Minibinder mutants against a four helix bundle protein from Ignavibacteria

Target sequence: MRIESFSDIDSWKEARVFIKEIYKLTSHGKIEKDFGFKDQLQRVAVSIMSNIAEGFDSGSKKSFISFLNYAYRSATEVQSLLFIALDIDYISNEQFNTLTEKTNKIKNLIGGFIQYLKKSEYKPKN

Starting binder sequence: NPEEKRQAKIDKLEAKHDKVEDAFEKVNDQVNALESARSAARSSGNSSLASALSSIISVLLRKKYILTDKLRAIARQIAALR

All structures and binding effects described here were computed, and none was measured.

1. Consider L71->F, in the binder's second helix, where the leucine lay against target Y70. Relative to the baseline, here the starting design, predicted affinity was sharply lowered, and the change was dropped. No reliable bound structure emerged. A rigid aromatic ring may have been a poor fit for the space beside Y70.

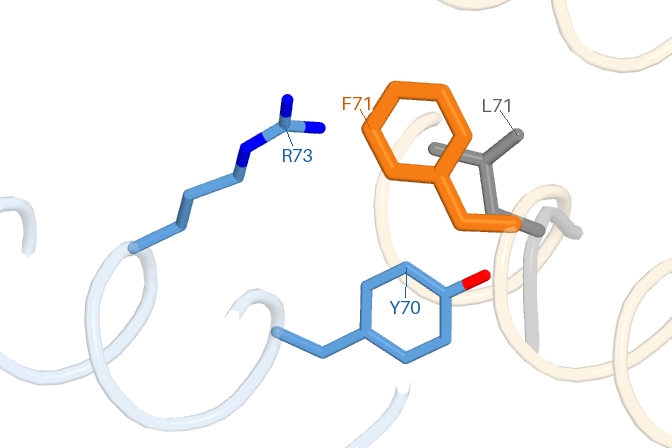
L71->F near target Y70 and R73, with the old side chain gray, the new one orange and target residues blue. Throughout, dashed lines are the polar contacts of just the one model drawn; the text goes by what most predictions agree on, which may be fewer bonds.

2. E25->D/T68->R altered a first-helix glutamate that grazed target R73 and a second-helix threonine that grazed target Y70 and E77. The pair was predicted to weaken binding greatly and was discarded. The mutant could not be placed with confidence. Arginine may have crowded the interface or been repelled by target R73, but the shortened acid could also have been responsible.

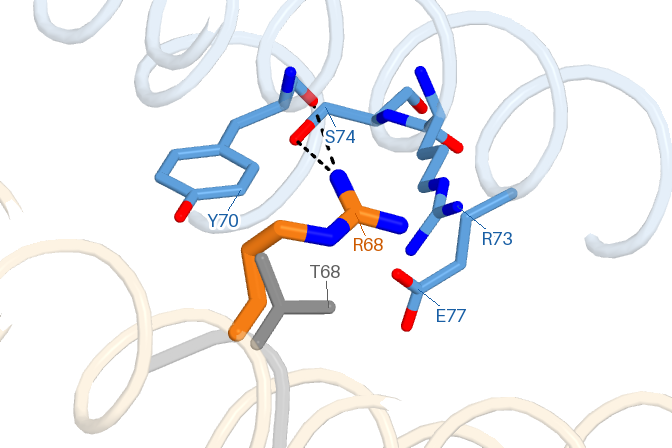
T68->R with target Y70, R73, S74 and E77.

3. R82->Q replaced the binder's C-terminal arginine, which rested against the like-charged target K62. When it was introduced, predicted binding was essentially unchanged, and the baseline stayed. The glutamine hydrogen-bonded to target S60, while binder R42 and S54 gained packing against target D87 and I84, respectively. Repulsion at this probably mobile end had apparently cost little.

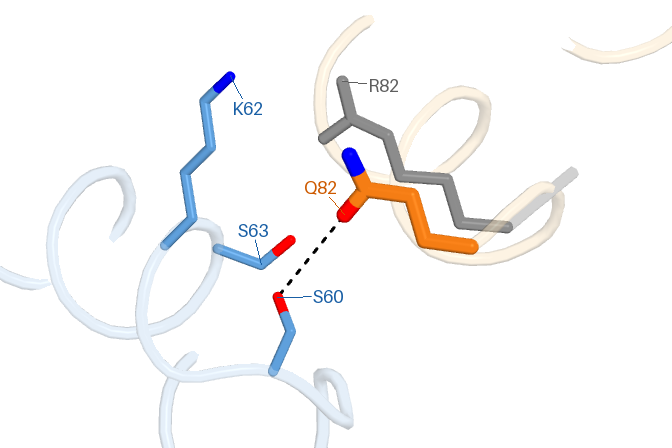
R82->Q with target S60, K62 and S63.

4. The R72->N mutant replaced a second-helix arginine that hydrogen-bonded to target N51, formed a salt bridge with E54 and lay against N51, F67 and Y70. It was predicted to be much the weaker binder and was not kept. Its binding mode was uncertain. Short, neutral asparagine presumably could supply neither the charge for target E54 nor the long stem that lined the aromatic rings.

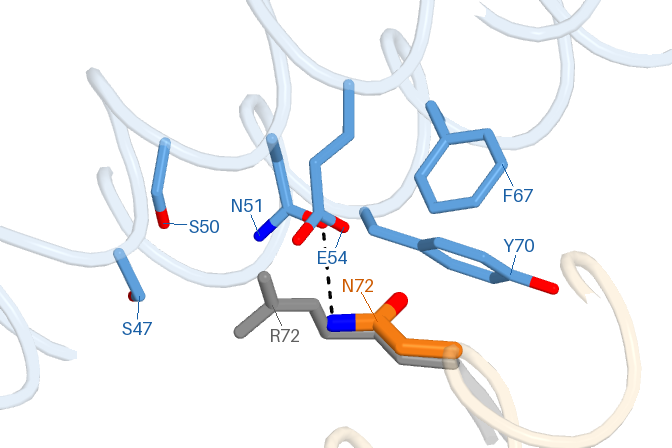
R72->N with target S47, S50, N51, E54, F67 and Y70.

5. R62->K exchanged one basic residue for another in the second helix, where the arginine only brushed target Q40. The prediction was about equal affinity, so arginine remained. The lysine settled against Q40, and either long, positive side chain seemed acceptable there.

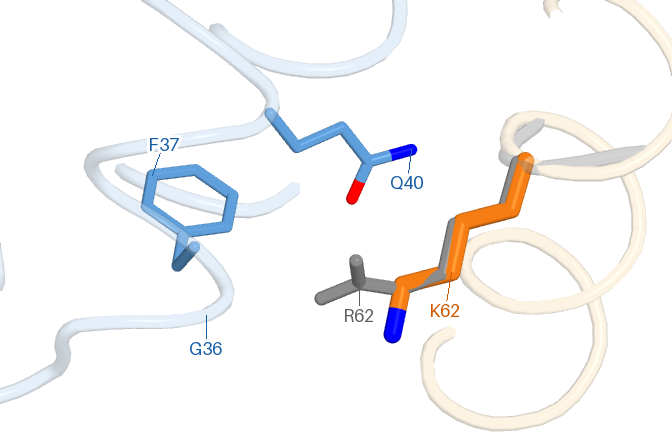
Binder R62->K with target G36, F37 and Q40.

6. Consider next E14->S/L71->K/R72->M. First-helix E14 had marginal contact with target K62, L71 leaned on target Y70, and R72 engaged target N51, E54, F67 and Y70. Predicted affinity fell far below the baseline, and the set was rejected. No dependable complex was obtained. Methionine could not pair with target E54, and lysine put a charge at a hydrophobic contact, though the effects of the three changes could not be separated.

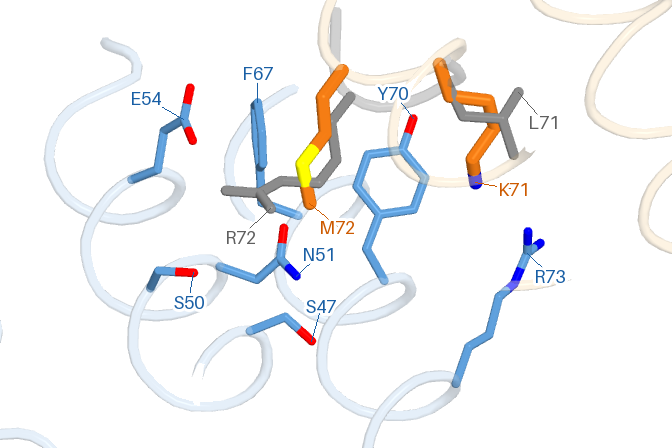
R72->M and L71->K, overlaid on the baseline structure, with target S47, S50, N51, E54, F67, Y70 and R73.

7. L61->Q put an amide midway along the second helix, where leucine had nestled against target S80 and L81. It weakened predicted binding and was dropped. The mutant's placement was unreliable, but a polar group would plausibly be costly to bury against target L81.

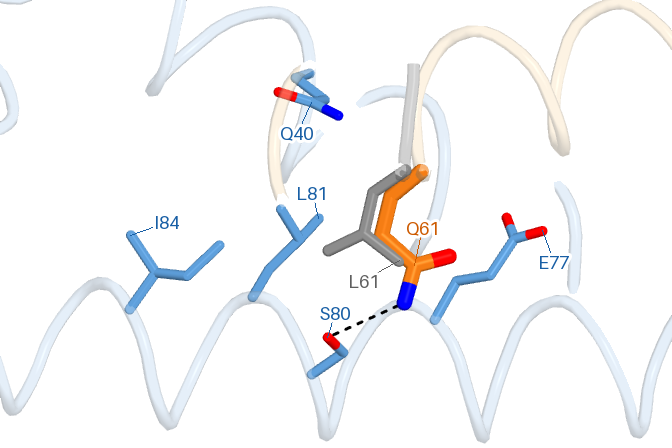
L61->Q with target Q40, E77, S80, L81 and I84.

8. R38->I/K64->N removed two positive charges. First-helix R38 had lain on target F83 and paired with D87, and second-helix K64 had rested on target E77. With both changes in place, modelled binding was weakened, and neither was retained. I38 scarcely reached D87, and N64 scarcely reached E77. Shorter side chains and the lost salt bridge were likely causes, in unknown proportion.

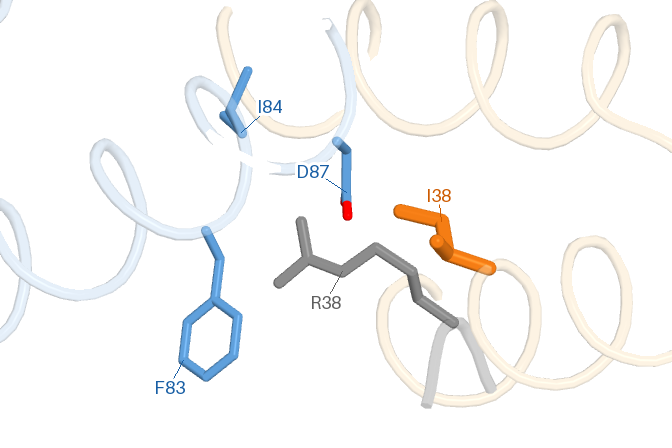
R38->I with target F83, I84 and D87.

9. The F24->Y mutant added a hydroxyl to a first-helix ring that lay against target R73. It was predicted to be the stronger binder and became the baseline. The tyrosine kept that contact and hydrogen-bonded to target E77. Binder K64 also formed a salt bridge with E77, and binder S54 met target I84. The hydroxyl probably helped by reaching a nearby carboxylate without disturbing the ring's packing.

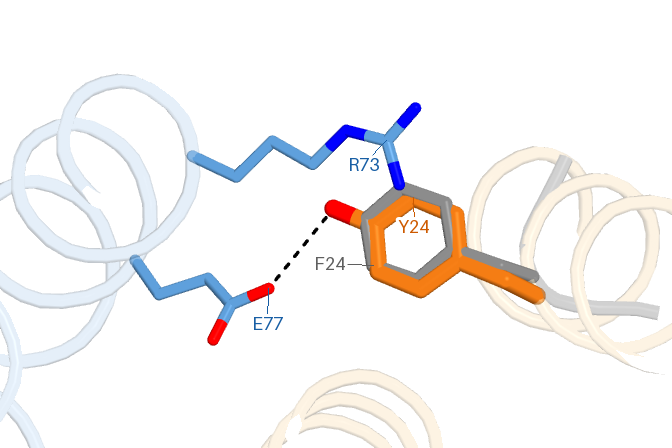
F24->Y with target R73 and E77.

10. R72->Y placed a ring where the arginine had bonded to target N51 and E54 and lain along F67 and Y70. The computed result was a large loss of affinity, and arginine stayed. No convincing bound arrangement was found. Like asparagine and methionine, tyrosine lacked the charged tip, suggesting that bulk and hydrogen bonding could not stand in for the salt bridge.

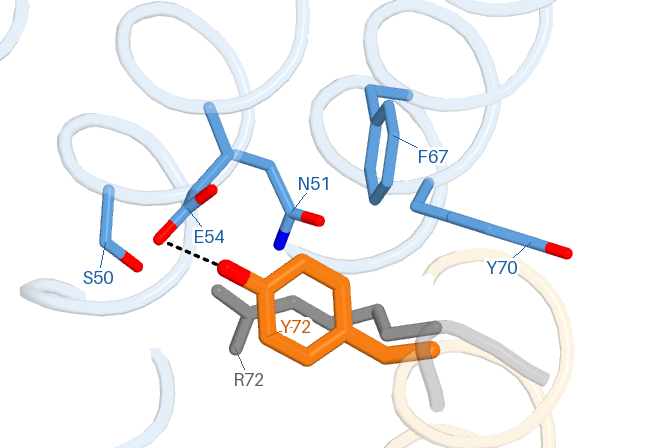
R72->Y with target S50, N51, E54, F67 and Y70.

11. Now take E21->D/Y24->W/L61->S. First-helix E21 formed a salt bridge with target R73, Y24 contacted target R73 and E77, and L61 sat against target S80 and L81. Expected affinity was lowered drastically, and the baseline stood. The complex was too uncertain to interpret. Each change could have hurt, since aspartate shortened the acid's reach, tryptophan lacked the hydroxyl, and serine gave up hydrophobic surface.

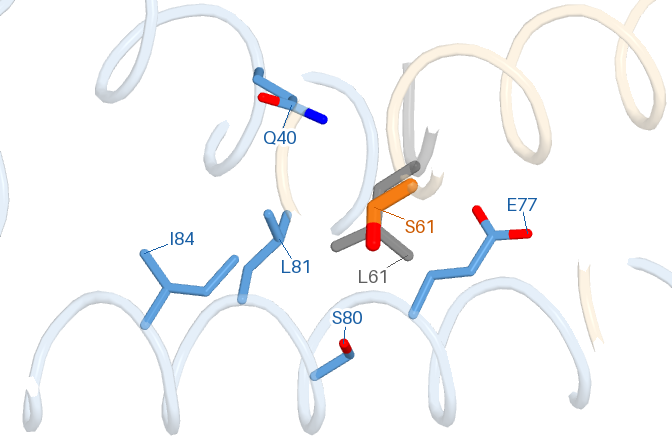
L61->S with target Q40, E77, S80, L81 and I84.

12. A75->V enlarged a small second-helix residue that touched target F67 and Y70. It strengthened predicted binding and was carried forward. Valine kept both aromatic contacts and extended to target S63 and S66, while binder R62 gained a hydrogen bond to target Q40. The added methyl groups likely filled space that alanine had left open.

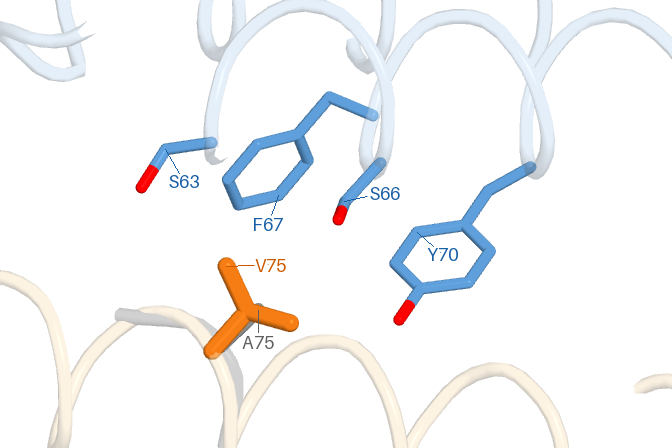
A75->V with target S63, S66, F67 and Y70.

13. E21->Y replaced the glutamate that paired with target R73, this time as a lone change. When it entered the baseline, predicted binding was severely weakened, so it was discarded. The mutant had no trustworthy placement. Together with the earlier aspartate-containing mutant, this was consistent with R73 needing an acid of glutamate's length, though the ring's bulk may also have interfered.

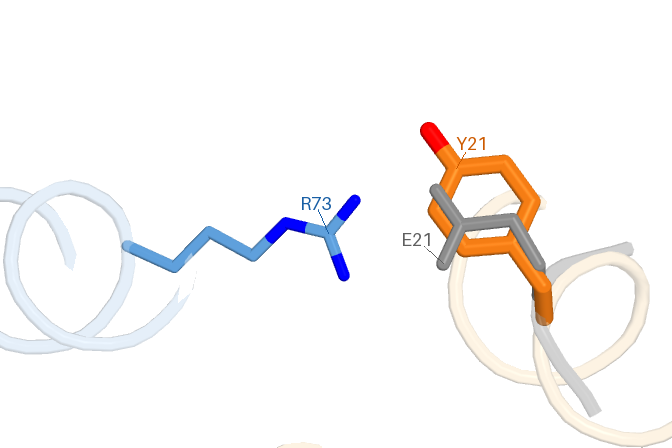
E21->Y, overlaid on the baseline structure, with target R73.

14. The S58->I/A79->I mutant changed two small second-helix residues. Binder S58 had hydrogen-bonded to target Q40, both directly and through a backbone contact, and A79 had just skimmed target S58 and S63. The mutant was modelled as the stronger binder and became the baseline. I58 gave up the side-chain hydrogen bond, kept the backbone one and pressed against target F37 and I84. I79 fitted against target S58 and S63. Binder I57 also gained contact with target I84, while V75 lost target S63 and S66. The added hydrophobic packing probably outweighed the losses, but neither isoleucine was tested alone.

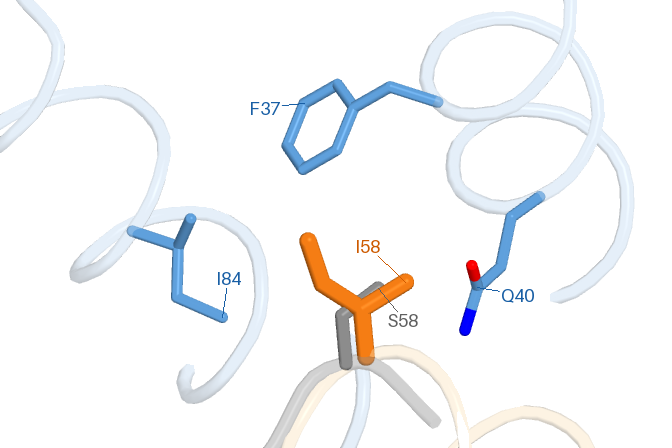
Binder S58->I with target F37, Q40 and I84.

15. L71->M swapped the leucine against target Y70 for an unbranched, flexible side chain. The prediction was a loss of affinity, and leucine was kept. Methionine still touched Y70, but neighboring binder R72 lost its packing against target N51. Taken with the phenylalanine result, this suggested that leucine's particular shape mattered as well as its hydrophobicity.

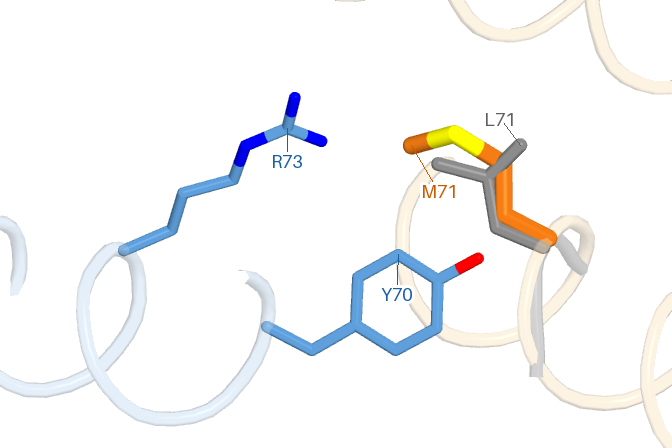
L71->M with target Y70 and R73.

16. Consider I57->R, at a second-helix position that lay against target I84. Relative to the baseline, computed affinity was greatly lowered, and the change was dropped. Arginine still touched I84, but binder E35 lost its hydrogen bond to target S80, R42 its packing on target D87, and L61 its contact with target E77. A long, charged side chain at this hydrophobic spot may have unsettled the surrounding interface.

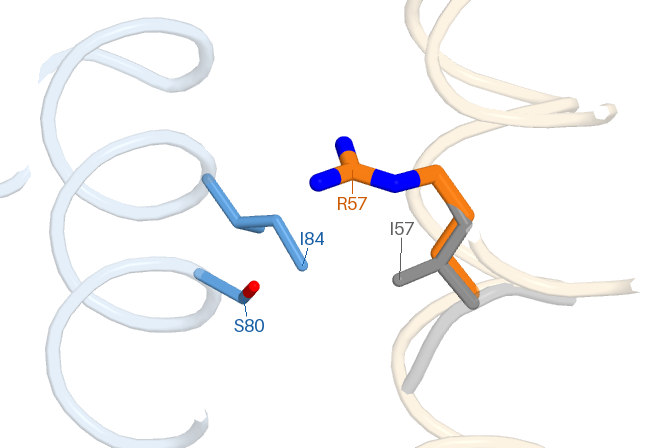
I57->R with target S80 and I84.

17. I56->K/K64->L/Y65->M changed three second-helix residues. I56 had no consistent target contact, K64 lay against target E77 and formed a salt bridge with it, and Y65 rested on target R43 and V44. Together the changes strengthened predicted binding and were kept. K56 made no lasting contact either, L64 stayed against E77 without the salt bridge, and M65 retained R43 and V44. These contacts did not explain the gain, and no single change could be credited.

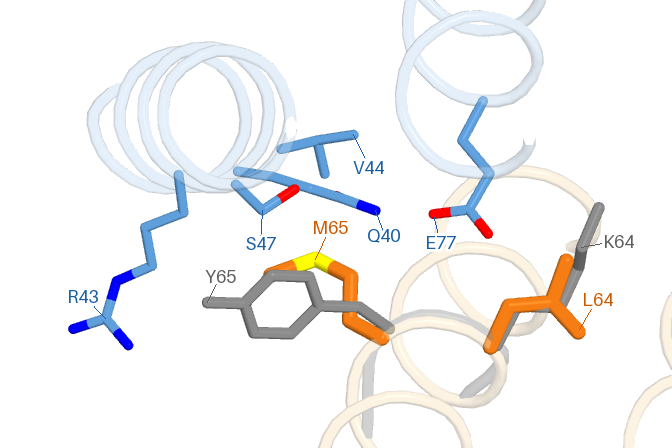
Y65->M and K64->L with target Q40, R43, V44, S47 and E77.

The best design carried F24->Y/I56->K/S58->I/K64->L/Y65->M/A75->V/A79->I. Its interface was modelled with confidence, and it was predicted to bind far more strongly than the starting design.

Final binder sequence: NPEEKRQAKIDKLEAKHDKVEDAYEKVNDQVNALESARSAARSSGNSSLASALSSKIIVLLRKLMILTDKLRAIVRQIIALR

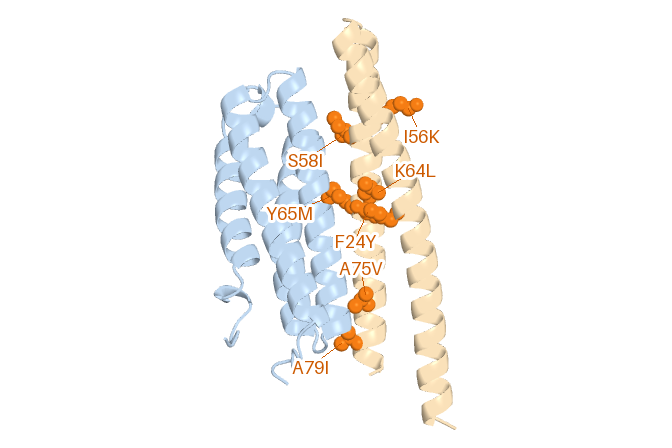
The final complex, with the target pale blue, the binder pale orange and side chains that differ from the start as orange spheres.

Against this target, the predictions favored well-fitted hydrophobic side chains flanked by specific polar pairs. On the binder, they favored arginine at 72 for target N51, E54, F67 and Y70, glutamate at 21 for target R73, and tyrosine at 24 to lie on R73 and bond to E77. Leucine suited position 71 against target Y70 and position 61 against target S80 and L81, while valine at 75 complemented target F67 and Y70. Isoleucine suited 57 against target I84 and, as a pair, 58 and 79, which faced target F37 and I84 and target S58 and S63, respectively.

Binder R38 and R42 kept their salt bridges to target D87, and R76 its bridge to target E54, though none was changed alone. Positions 62 and 82 tolerated the substitutions tried, and 64 did not require a charge in the final combination. The predictions argued against replacing R72 or E21, putting polar or charged residues at 57 or 61, and trading L71 even for phenylalanine or methionine.